# Tuning a nanobody against a Paramecium dual specificity protein phosphatase

The target is a dual specificity protein phosphatase from Paramecium: MLNHNIALVMSLDNEIKDKGNLFVGGWESIKLIKDQQINAVLSAVWFGCKSLDKNVEHLIIKAEDNPNYEMSKHFEESVKFINDNLKITNVLVHCAAGISRSVCLIIAYMIKIHKIKPQDALMKIQQNRKWANPNDGFKKQLEKYYNEVIEGVQ

The starting nanobody, numbered sequentially rather than by an antibody scheme: QVQLVESGGGVVQPGRSLRLSCAASGFTSGTLAMGWYRQAPGKQRELVASIIVVNDEINYADSVKGRFTISRDNSKNTMYLQMNSLKPEDTAVYYCAKDGYDESGRYGTYWGQGTQVTVSS

Structure prediction before any mutation:
Amino acid sequence: MLNHNIALVMSLDNEIKDKGNLFVGGWESIKLIKDQQINAVLSAVWFGCKSLDKNVEHLIIKAEDNPNYEMSKHFEESVKFINDNLKITNVLVHCAAGISRSVCLIIAYMIKIHKIKPQDALMKIQQNRKWANPNDGFKKQLEKYYNEVIEGVQ
Amino acid sequence: QVQLVESGGGVVQPGRSLRLSCAASGFTSGTLAMGWYRQAPGKQRELVASIIVVNDEINYADSVKGRFTISRDNSKNTMYLQMNSLKPEDTAVYYCAKDGYDESGRYGTYWGQGTQVTVSS
Repeated sequence: MLNHNIALVMSLDNEIKDKGNLFVGGWESIKLIKDQQINAVLSAVWFGCKSLDKNVEHLIIKAEDNPNYEMSKHFEESVKFINDNLKITNVLVHCAAGISRSVCLIIAYMIKIHKIKPQDALMKIQQNRKWANPNDGFKKQLEKYYNEVIEGVQ
Repeated sequence: QVQLVESGGGVVQPGRSLRLSCAASGFTSGTLAMGWYRQAPGKQRELVASIIVVNDEINYADSVKGRFTISRDNSKNTMYLQMNSLKPEDTAVYYCAKDGYDESGRYGTYWGQGTQVTVSS
């Protein structure tokens, strides 16, 4: 089990050998990226963050943790970043506390790529990070996203 | 109830200085990040300066590096922005913001109402 600074969300090694593991955390998870062999980081933060080593793919999404903030405009870019990088490395998605913004983007990934219902995706994340809980506005946006994804599957 | 109150704005000539303050109340546990944003007329809000509390990381927009300094006084629950060598391009409403926990234990991003800074001859 990983410590409270970083939590494993998903391991893909049982079906696809070349895919990495997906992690979630807050600011303190950045200290652990080398130890966890993470070479792609998605930062969902409002206050900026320092550049990482040049060998680490780094996507910074400016996002506030506010029910009225339109997080859904970031879903497709975030899903693409997570999906593409998991083919070649472990990936970290983090925000300040690792509770809401980062969890929301991970659920969007699980919805789009794995067709998982938002609540089931949240429960899976909570297995290793029980405090994971997107704000109520993000939860509504994730439900809408799920419906759009399912309607697009024929 | 979370409250952030900015003060210290005003009208100044280019090259002068101002110091903004942001007094915070209603947070029940440690703030993880805080900072200043600004919004000029017709433009999007932009990050000016921030403190990431957990690792003592300070960030500045390129346009203000070397001129502005962010700081805080934890005993007063107050954050500051020292703005030196002000330029007309710094004219904007300045907002403070914090990521933190409110009295109900909810984590979120909170904003002040803003203070006007005007730099003109």

All structures and binding outcomes here are computational predictions, not measurements.

## CDR1 and its neighbours around target Phe47 and Ala96

Round 1 makes Ala33→Gly in CDR1 and Tyr107→Phe in CDR3, and the result scores above the starting design, becoming the template for further substitutions. Gly33 only grazes target Phe47, where alanine packed, while binder Ile52 gains contact with that ring. Phe107 keeps tyrosine's contacts with target Ala96 and Ala97. Shedding a hydroxyl may suit this nonpolar patch, but either substitution could be responsible.

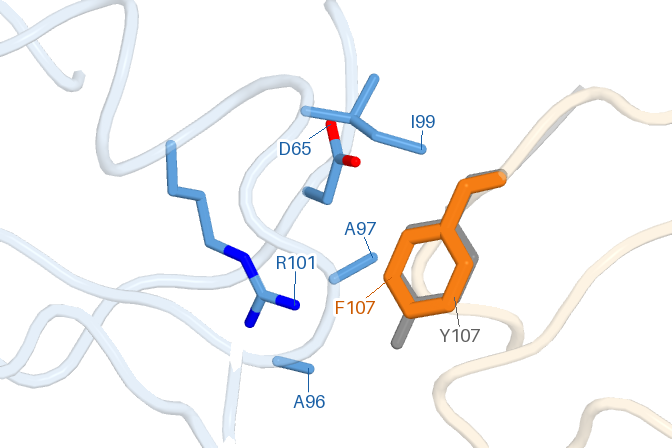
Tyr107→Phe near target Ala96, Ala97 and Ile99, with the old side chain gray, the new one orange and target residues blue. Each close-up shows one of several predicted models, with close polar atoms joined by dashes; a bond that most other predictions lack is treated as absent in the text.

Round 2 tries Gly33→Val and Phe107→Tyr, which together score below the template. Val33 rests against target Trp27 and Phe47, and Tyr107 contacts target Ala97 and Ile99, leaving Ala96. Although contacts appear elsewhere, Phe47 loses its backbone hydrogen bond with binder Ser50 and its packing with binder Tyr37 and Ala97. The branched valine may disturb the fit around that ring.

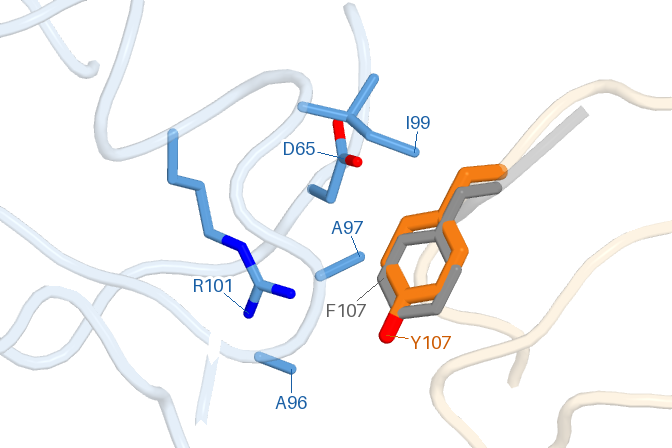
Phe107→Tyr beside target Ala96, Ala97 and Ile99.

Round 3 pairs Leu32→Ser in CDR1 with Gly108→Lys in CDR3 and comes out far behind in the prediction. Leucine covered target Ala96 and Ala97, whereas serine merely brushes target Trp27. Lys108 adds only glancing contact, at target Asp65 and Asn66. Lost hydrophobic cover is a plausible cost, as is lost glycine flexibility.

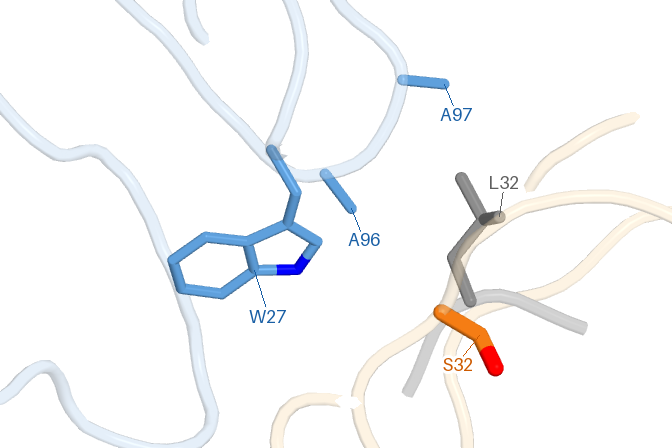
Leu32→Ser with target Trp27, Ala96 and Ala97.

In round 4, Met34→Ala in CDR1 and Ser50→Met in CDR2 give a variant far inferior by the score. It cannot be placed reliably on the target, so its contacts are unknown. In the template, Ser50 fits against target Phe47 and hydrogen-bonds to its backbone, a job methionine is poorly built for. Met34 hardly meets the target and typically points into the nanobody core, so trimming it may unsettle the fold.

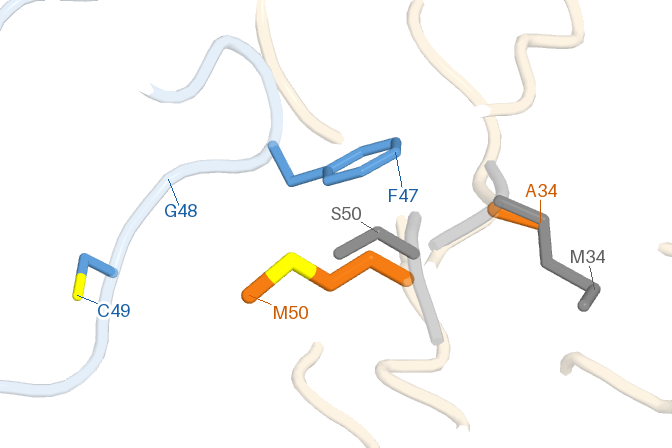
Ser50→Met and Met34→Ala with target Phe47, Gly48 and Cys49.

## The target's Trp27 helix and Ala96–Ile99 loop

Round 5 introduces Leu32→Tyr in CDR1 and Asn55→Leu in CDR2, a pair predicted to boost binding, and both enter the template. Tyr32 preserves the packing on target Ala96 and Ala97. Where Asn55 had no consistent partner, leucine reaches target Trp27, Ile30 and Lys31. Binder Val54 gains a backbone hydrogen bond to Lys31, while binder Glu57 loses its bond to the backbone of target Lys50. The new nonpolar contact with the helix is an appealing explanation, though Leu55 is not tested alone.

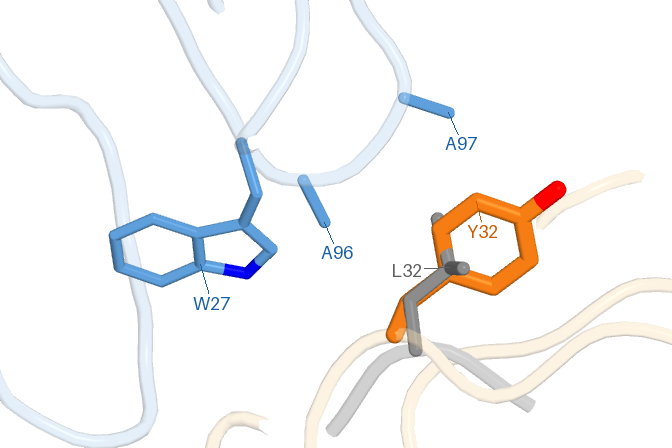
Leu32→Tyr alongside target Trp27, Ala96 and Ala97.

Round 6 combines Ile58→Thr in CDR2 with Tyr101→Arg in CDR3, comes out ahead in the prediction, and becomes the template. Position 58 keeps its backbone hydrogen bond to target Lys50, and the new arginine only skims target Ile99, where tyrosine packed. These contacts do not explain the gain. It may be indirect, since binder Phe107 now reaches Ile99 and binder Asn59 hydrogen-bonds to the backbone of target Phe47.

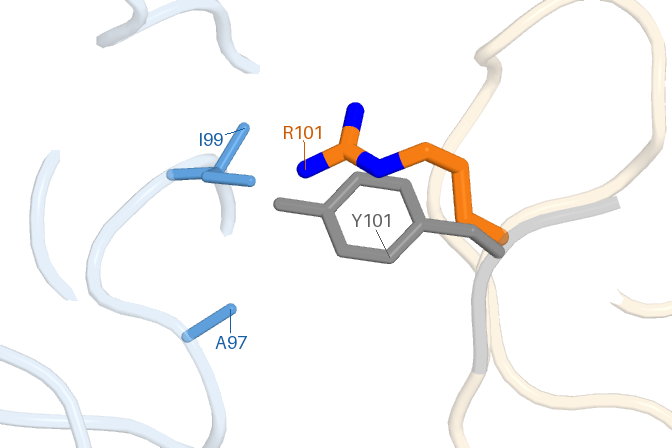
Binder Tyr101→Arg near target Ala97 and Ile99.

With Asn59→Glu in CDR2 and Phe107→Asn in CDR3, round 7 scores far below the template. Glu59 lies against target Gly48 but lacks asparagine's hydrogen bond donor, and the bond to the target Phe47 backbone disappears, along with the one from binder Ser50. Small, polar Asn107 makes only faint contacts where phenylalanine covered target Ala96, Ala97 and Ile99. Either loss could account for the drop.

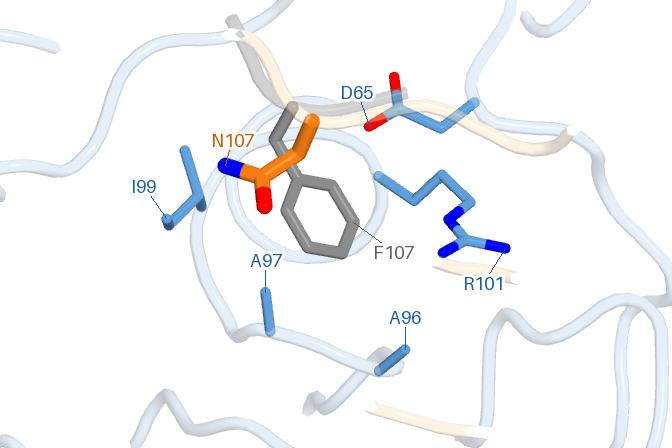
Phe107→Asn with target Asp65, Ala96, Ala97 and Ile99.

Round 8 makes Thr58→Ser and Arg101→Lys in the binder and scores about level with the template, which is retained. Ser58 keeps the hydrogen bond to target Lys50, understandably, since it comes from the binder's backbone. Lys101 is as marginal against target Ile99 as arginine was. Both sites appear to tolerate a close chemical relative.

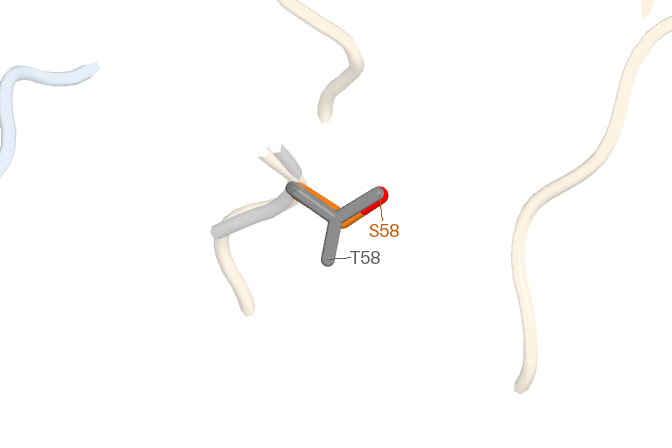
Thr58→Ser, with no target residue near enough to be drawn.

Round 9 puts Asp99→Trp and Phe107→Ser into CDR3 and is predicted to diminish binding sharply. No dependable bound arrangement emerges, so only the old contacts offer clues. Binder Asp99 formed a salt bridge with target Arg101 while touching target Phe47 and Ala96. Bulky, neutral tryptophan cannot replace that charge pair, and serine offers little surface to the nonpolar loop that Phe107 covered.

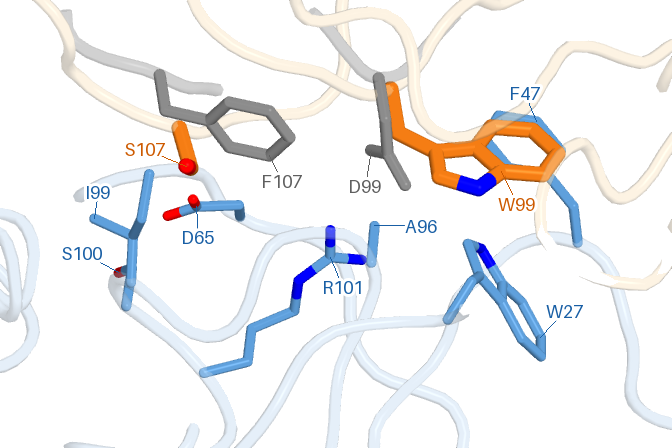
Asp99→Trp and Phe107→Ser laid onto the template's pose, with target Phe47, Ala96, Ile99 and Arg101.

Round 10, Tyr32→Asn in CDR1 plus Ser50→Asp in CDR2, is far inferior by the score. Asn32 holds target Ala96 but lets go of target Ala97. Asp50 still touches target Phe47, yet its hydrogen bond goes to the backbone of target Gly48, and the binder's framework Leu47 loses Phe47. A charge beside an aromatic ring may be costly to bury, on top of the reduced cover at position 32.

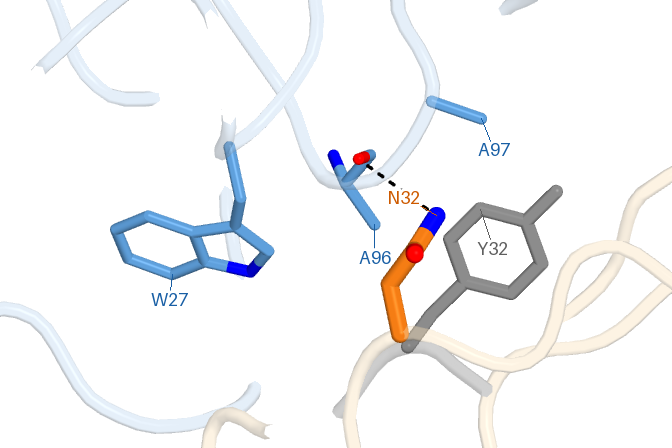
Tyr32→Asn near target Trp27, Ala96 and Ala97.

## The target's Trp46–Lys50 and Glu64–Asp65 loops

Round 11 changes the binder's CDR3 through Arg101→His and Thr109→Ile, and lands far behind in the prediction. His101 gives up an already faint contact with target Ile99. Thr109 made both main-chain and side-chain hydrogen bonds to the backbone of target Asp65. Isoleucine, similarly branched but without a hydroxyl, still meets target Trp46 and Glu64 but loses Asp65, which looks like the larger sacrifice.

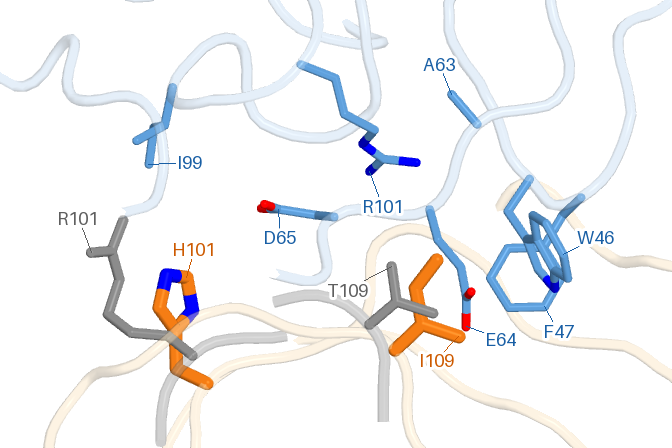
Binder Thr109→Ile and Arg101→His with target Trp46, Glu64, Asp65 and Ile99.

Gly33→Ile in CDR1 and Asn59→Asp in CDR2 make up round 12, which scores far below the template. Ile33 presses against target Trp27 and Phe47, while Asp59 trades the hydrogen bond to the Phe47 backbone for contact with target Lys50. In the binder's framework, Leu47 loses Phe47 and Tyr37 loses target Lys62. As with valine, bulk at position 33 may displace other contacts, and aspartate, like glutamate, lacks asparagine's donor.

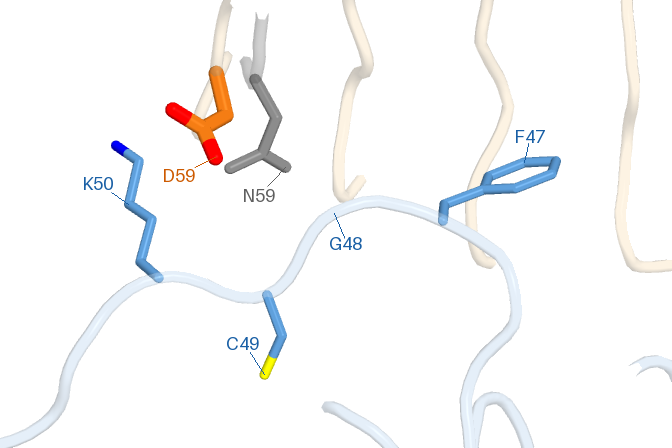
Asn59→Asp beside target Phe47, Gly48, Cys49 and Lys50.

Round 13 applies Gly108→Arg and Thr109→Tyr to CDR3 and is predicted to diminish binding greatly. Arg108 finds no lasting partner, even though glycine lay near the acidic target Asp65. Tyr109 hydrogen-bonds to target Arg101 and the Asp65 backbone, but the main-chain pairing with Asp65 is gone. Binder Thr58 and Asn59 also lose their original hydrogen bonds, with Asn59 moving to target Cys49 and Lys50. The larger residues may shift how the nanobody sits.

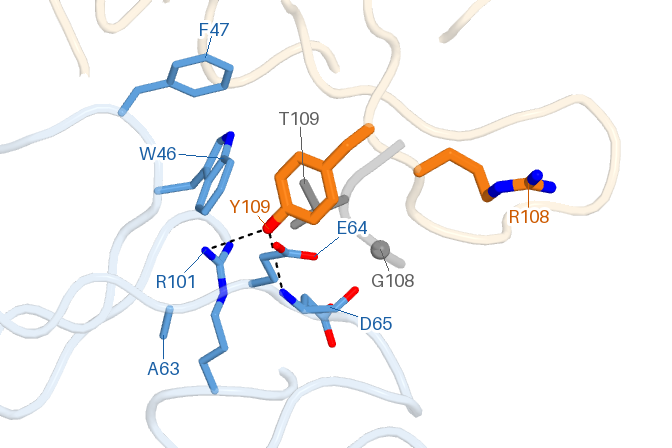
Thr109→Tyr and Gly108→Arg near target Trp46, Glu64, Asp65 and Arg101.

In round 14, Gly33→Phe in CDR1 and Ile52→Asn in CDR2 prove far inferior by the score. Phe33 packs against target Phe47, but binder Leu47 loses that ring and binder Tyr37 loses target Lys62, echoing round 12. Asn52 still meets target Trp27, though a polar amide probably suits the indole less well than isoleucine does.

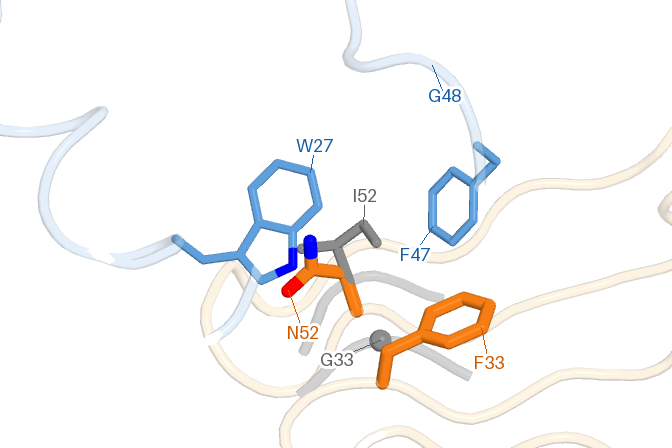
Ile52→Asn and Gly33→Phe with target Trp27, Phe47 and Gly48.

Round 15 tests Thr58→Tyr in CDR2 with Thr109→His in CDR3, and the pair scores far below the template. Tyr58 retains the backbone hydrogen bond to target Lys50. His109 keeps threonine's packing partners and a bond to target Asp65, but loses the main-chain pairing. CDR2 picks up contacts, while binder Tyr37 loses its hold on target Trp46. Again, position 109 may have little room for a ring.

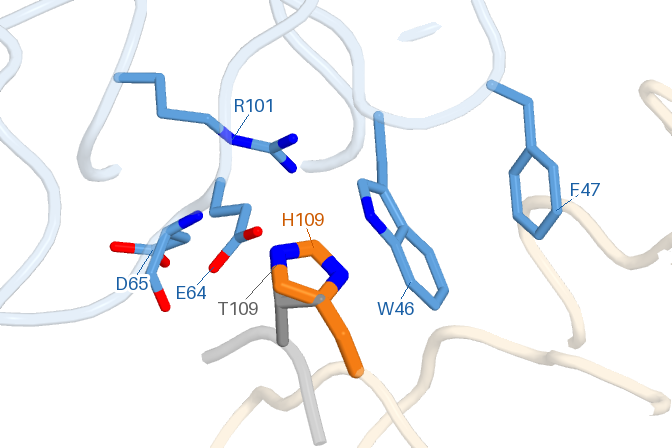
Thr109→His among target Trp46, Glu64 and Asp65.

Round 16 brings Gly35→Gln in CDR1 and Ala97→Ile in CDR3, and comes out far behind in the prediction. Gln35 contacts target Phe47 more fully than glycine did, but Ile97 loses alanine's packing on that ring, and binder Tyr37 parts from target Phe47 and Lys62. The small original residues probably leave the space that Phe47 occupies.

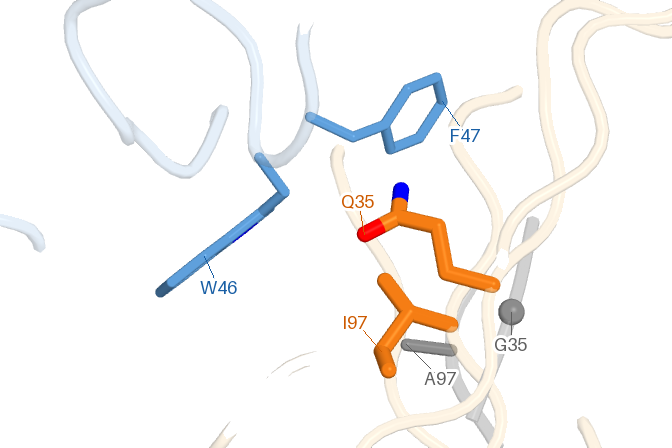
Binder Gly35→Gln and Ala97→Ile beside target Trp46 and Phe47.

## CDR1 and CDR3 around target Ala96 and Asp65

Round 17 makes Tyr32→Arg and Gly108→Leu and is inferior by the score. Arg32 forms a salt bridge with target Glu28 and a hydrogen bond to the backbone of target Ala96, but no longer covers target Ala97. Leu108 leans on target Asp65, which glycine only grazed, while binder Phe107 loses target Ile99. The new polar bonds may not repay the lost nonpolar packing.

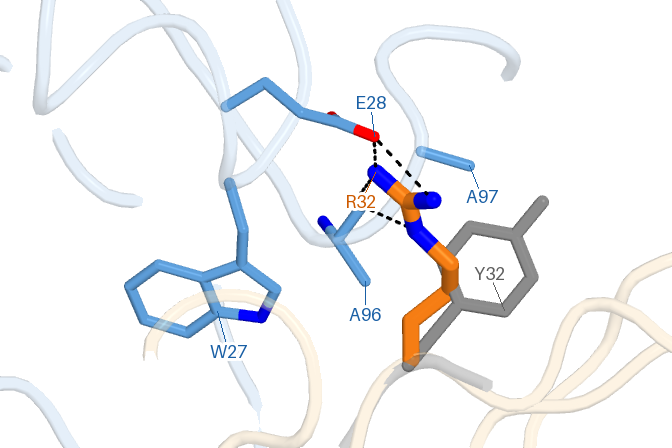
Tyr32→Arg with target Trp27, Glu28, Ala96 and Ala97.

Round 18 couples Phe107→Tyr with Thr109→Ser and scores below the template. Tyr107 keeps target Ala97 and Ile99 but leaves Ala96, as in round 2. Ser109 preserves all of threonine's contacts. Elsewhere, packing grows around target Trp46 and Glu64, while binder Tyr37 and Asn59 lose their hydrogen bonds to target Lys62 and Phe47, respectively. The added hydroxyl at 107 and the missing methyl at 109 cannot be separated here.

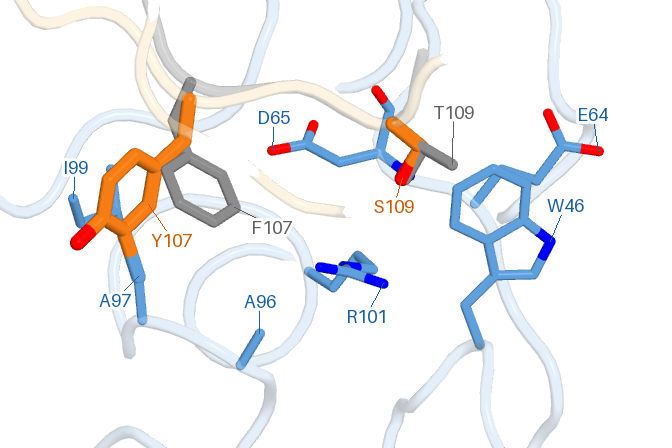
Thr109→Ser and Phe107→Tyr near target Trp46, Asp65, Ala96 and Ile99.

## The whole interface

The best design is the template from round 6, which scores far above the start and carries Leu32→Tyr, Ala33→Gly, Asn55→Leu, Ile58→Thr, Tyr101→Arg and Tyr107→Phe.

Its sequence: QVQLVESGGGVVQPGRSLRLSCAASGFTSGTYGMGWYRQAPGKQRELVASIIVVLDETNYADSVKGRFTISRDNSKNTMYLQMNSLKPEDTAVYYCAKDGRDESGRFGTYWGQGTQVTVSS

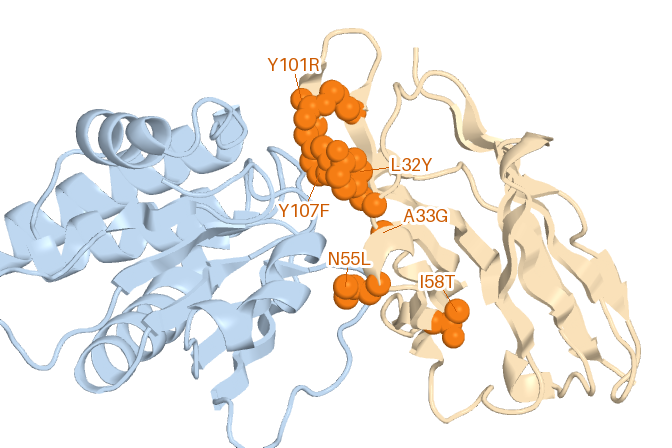
The final complex, with the target pale blue, the binder pale orange and side chains that differ from the start as orange spheres.

Since every round pairs substitutions, preferences at single positions are inferences. The predictions favor a binder that leaves room for target Trp46 and Phe47. That means small residues at binder positions 33, 35 and 97, with Tyr37, Leu47 and Trp111 packing around the rings, and neutral Ser50 and Asn59 hydrogen-bonding to the Phe47 backbone.

They also favor hydrophobic cover: binder Tyr32 and Phe107 on the target's Ala96–Ile99 loop, and binder Ile52, Val54 and Leu55 on the Trp27 helix. The polar anchors to preserve are binder Asp99, paired with target Arg101, and a compact Thr109, bonded to the backbone of target Asp65. Binder positions 58 and 101 look more permissive, accepting threonine or serine and arginine or lysine, respectively.

The predictions disfavor variants that crowd target Phe47, put acids at binder positions 50 or 59, place small polar residues at 32, 52 or 107, or enlarge Gly108 or Thr109. On this target, a side chain that gains contacts of its own often comes with losses elsewhere, so the favored designs add nonpolar cover while keeping the fit around Phe47 and Asp65 intact.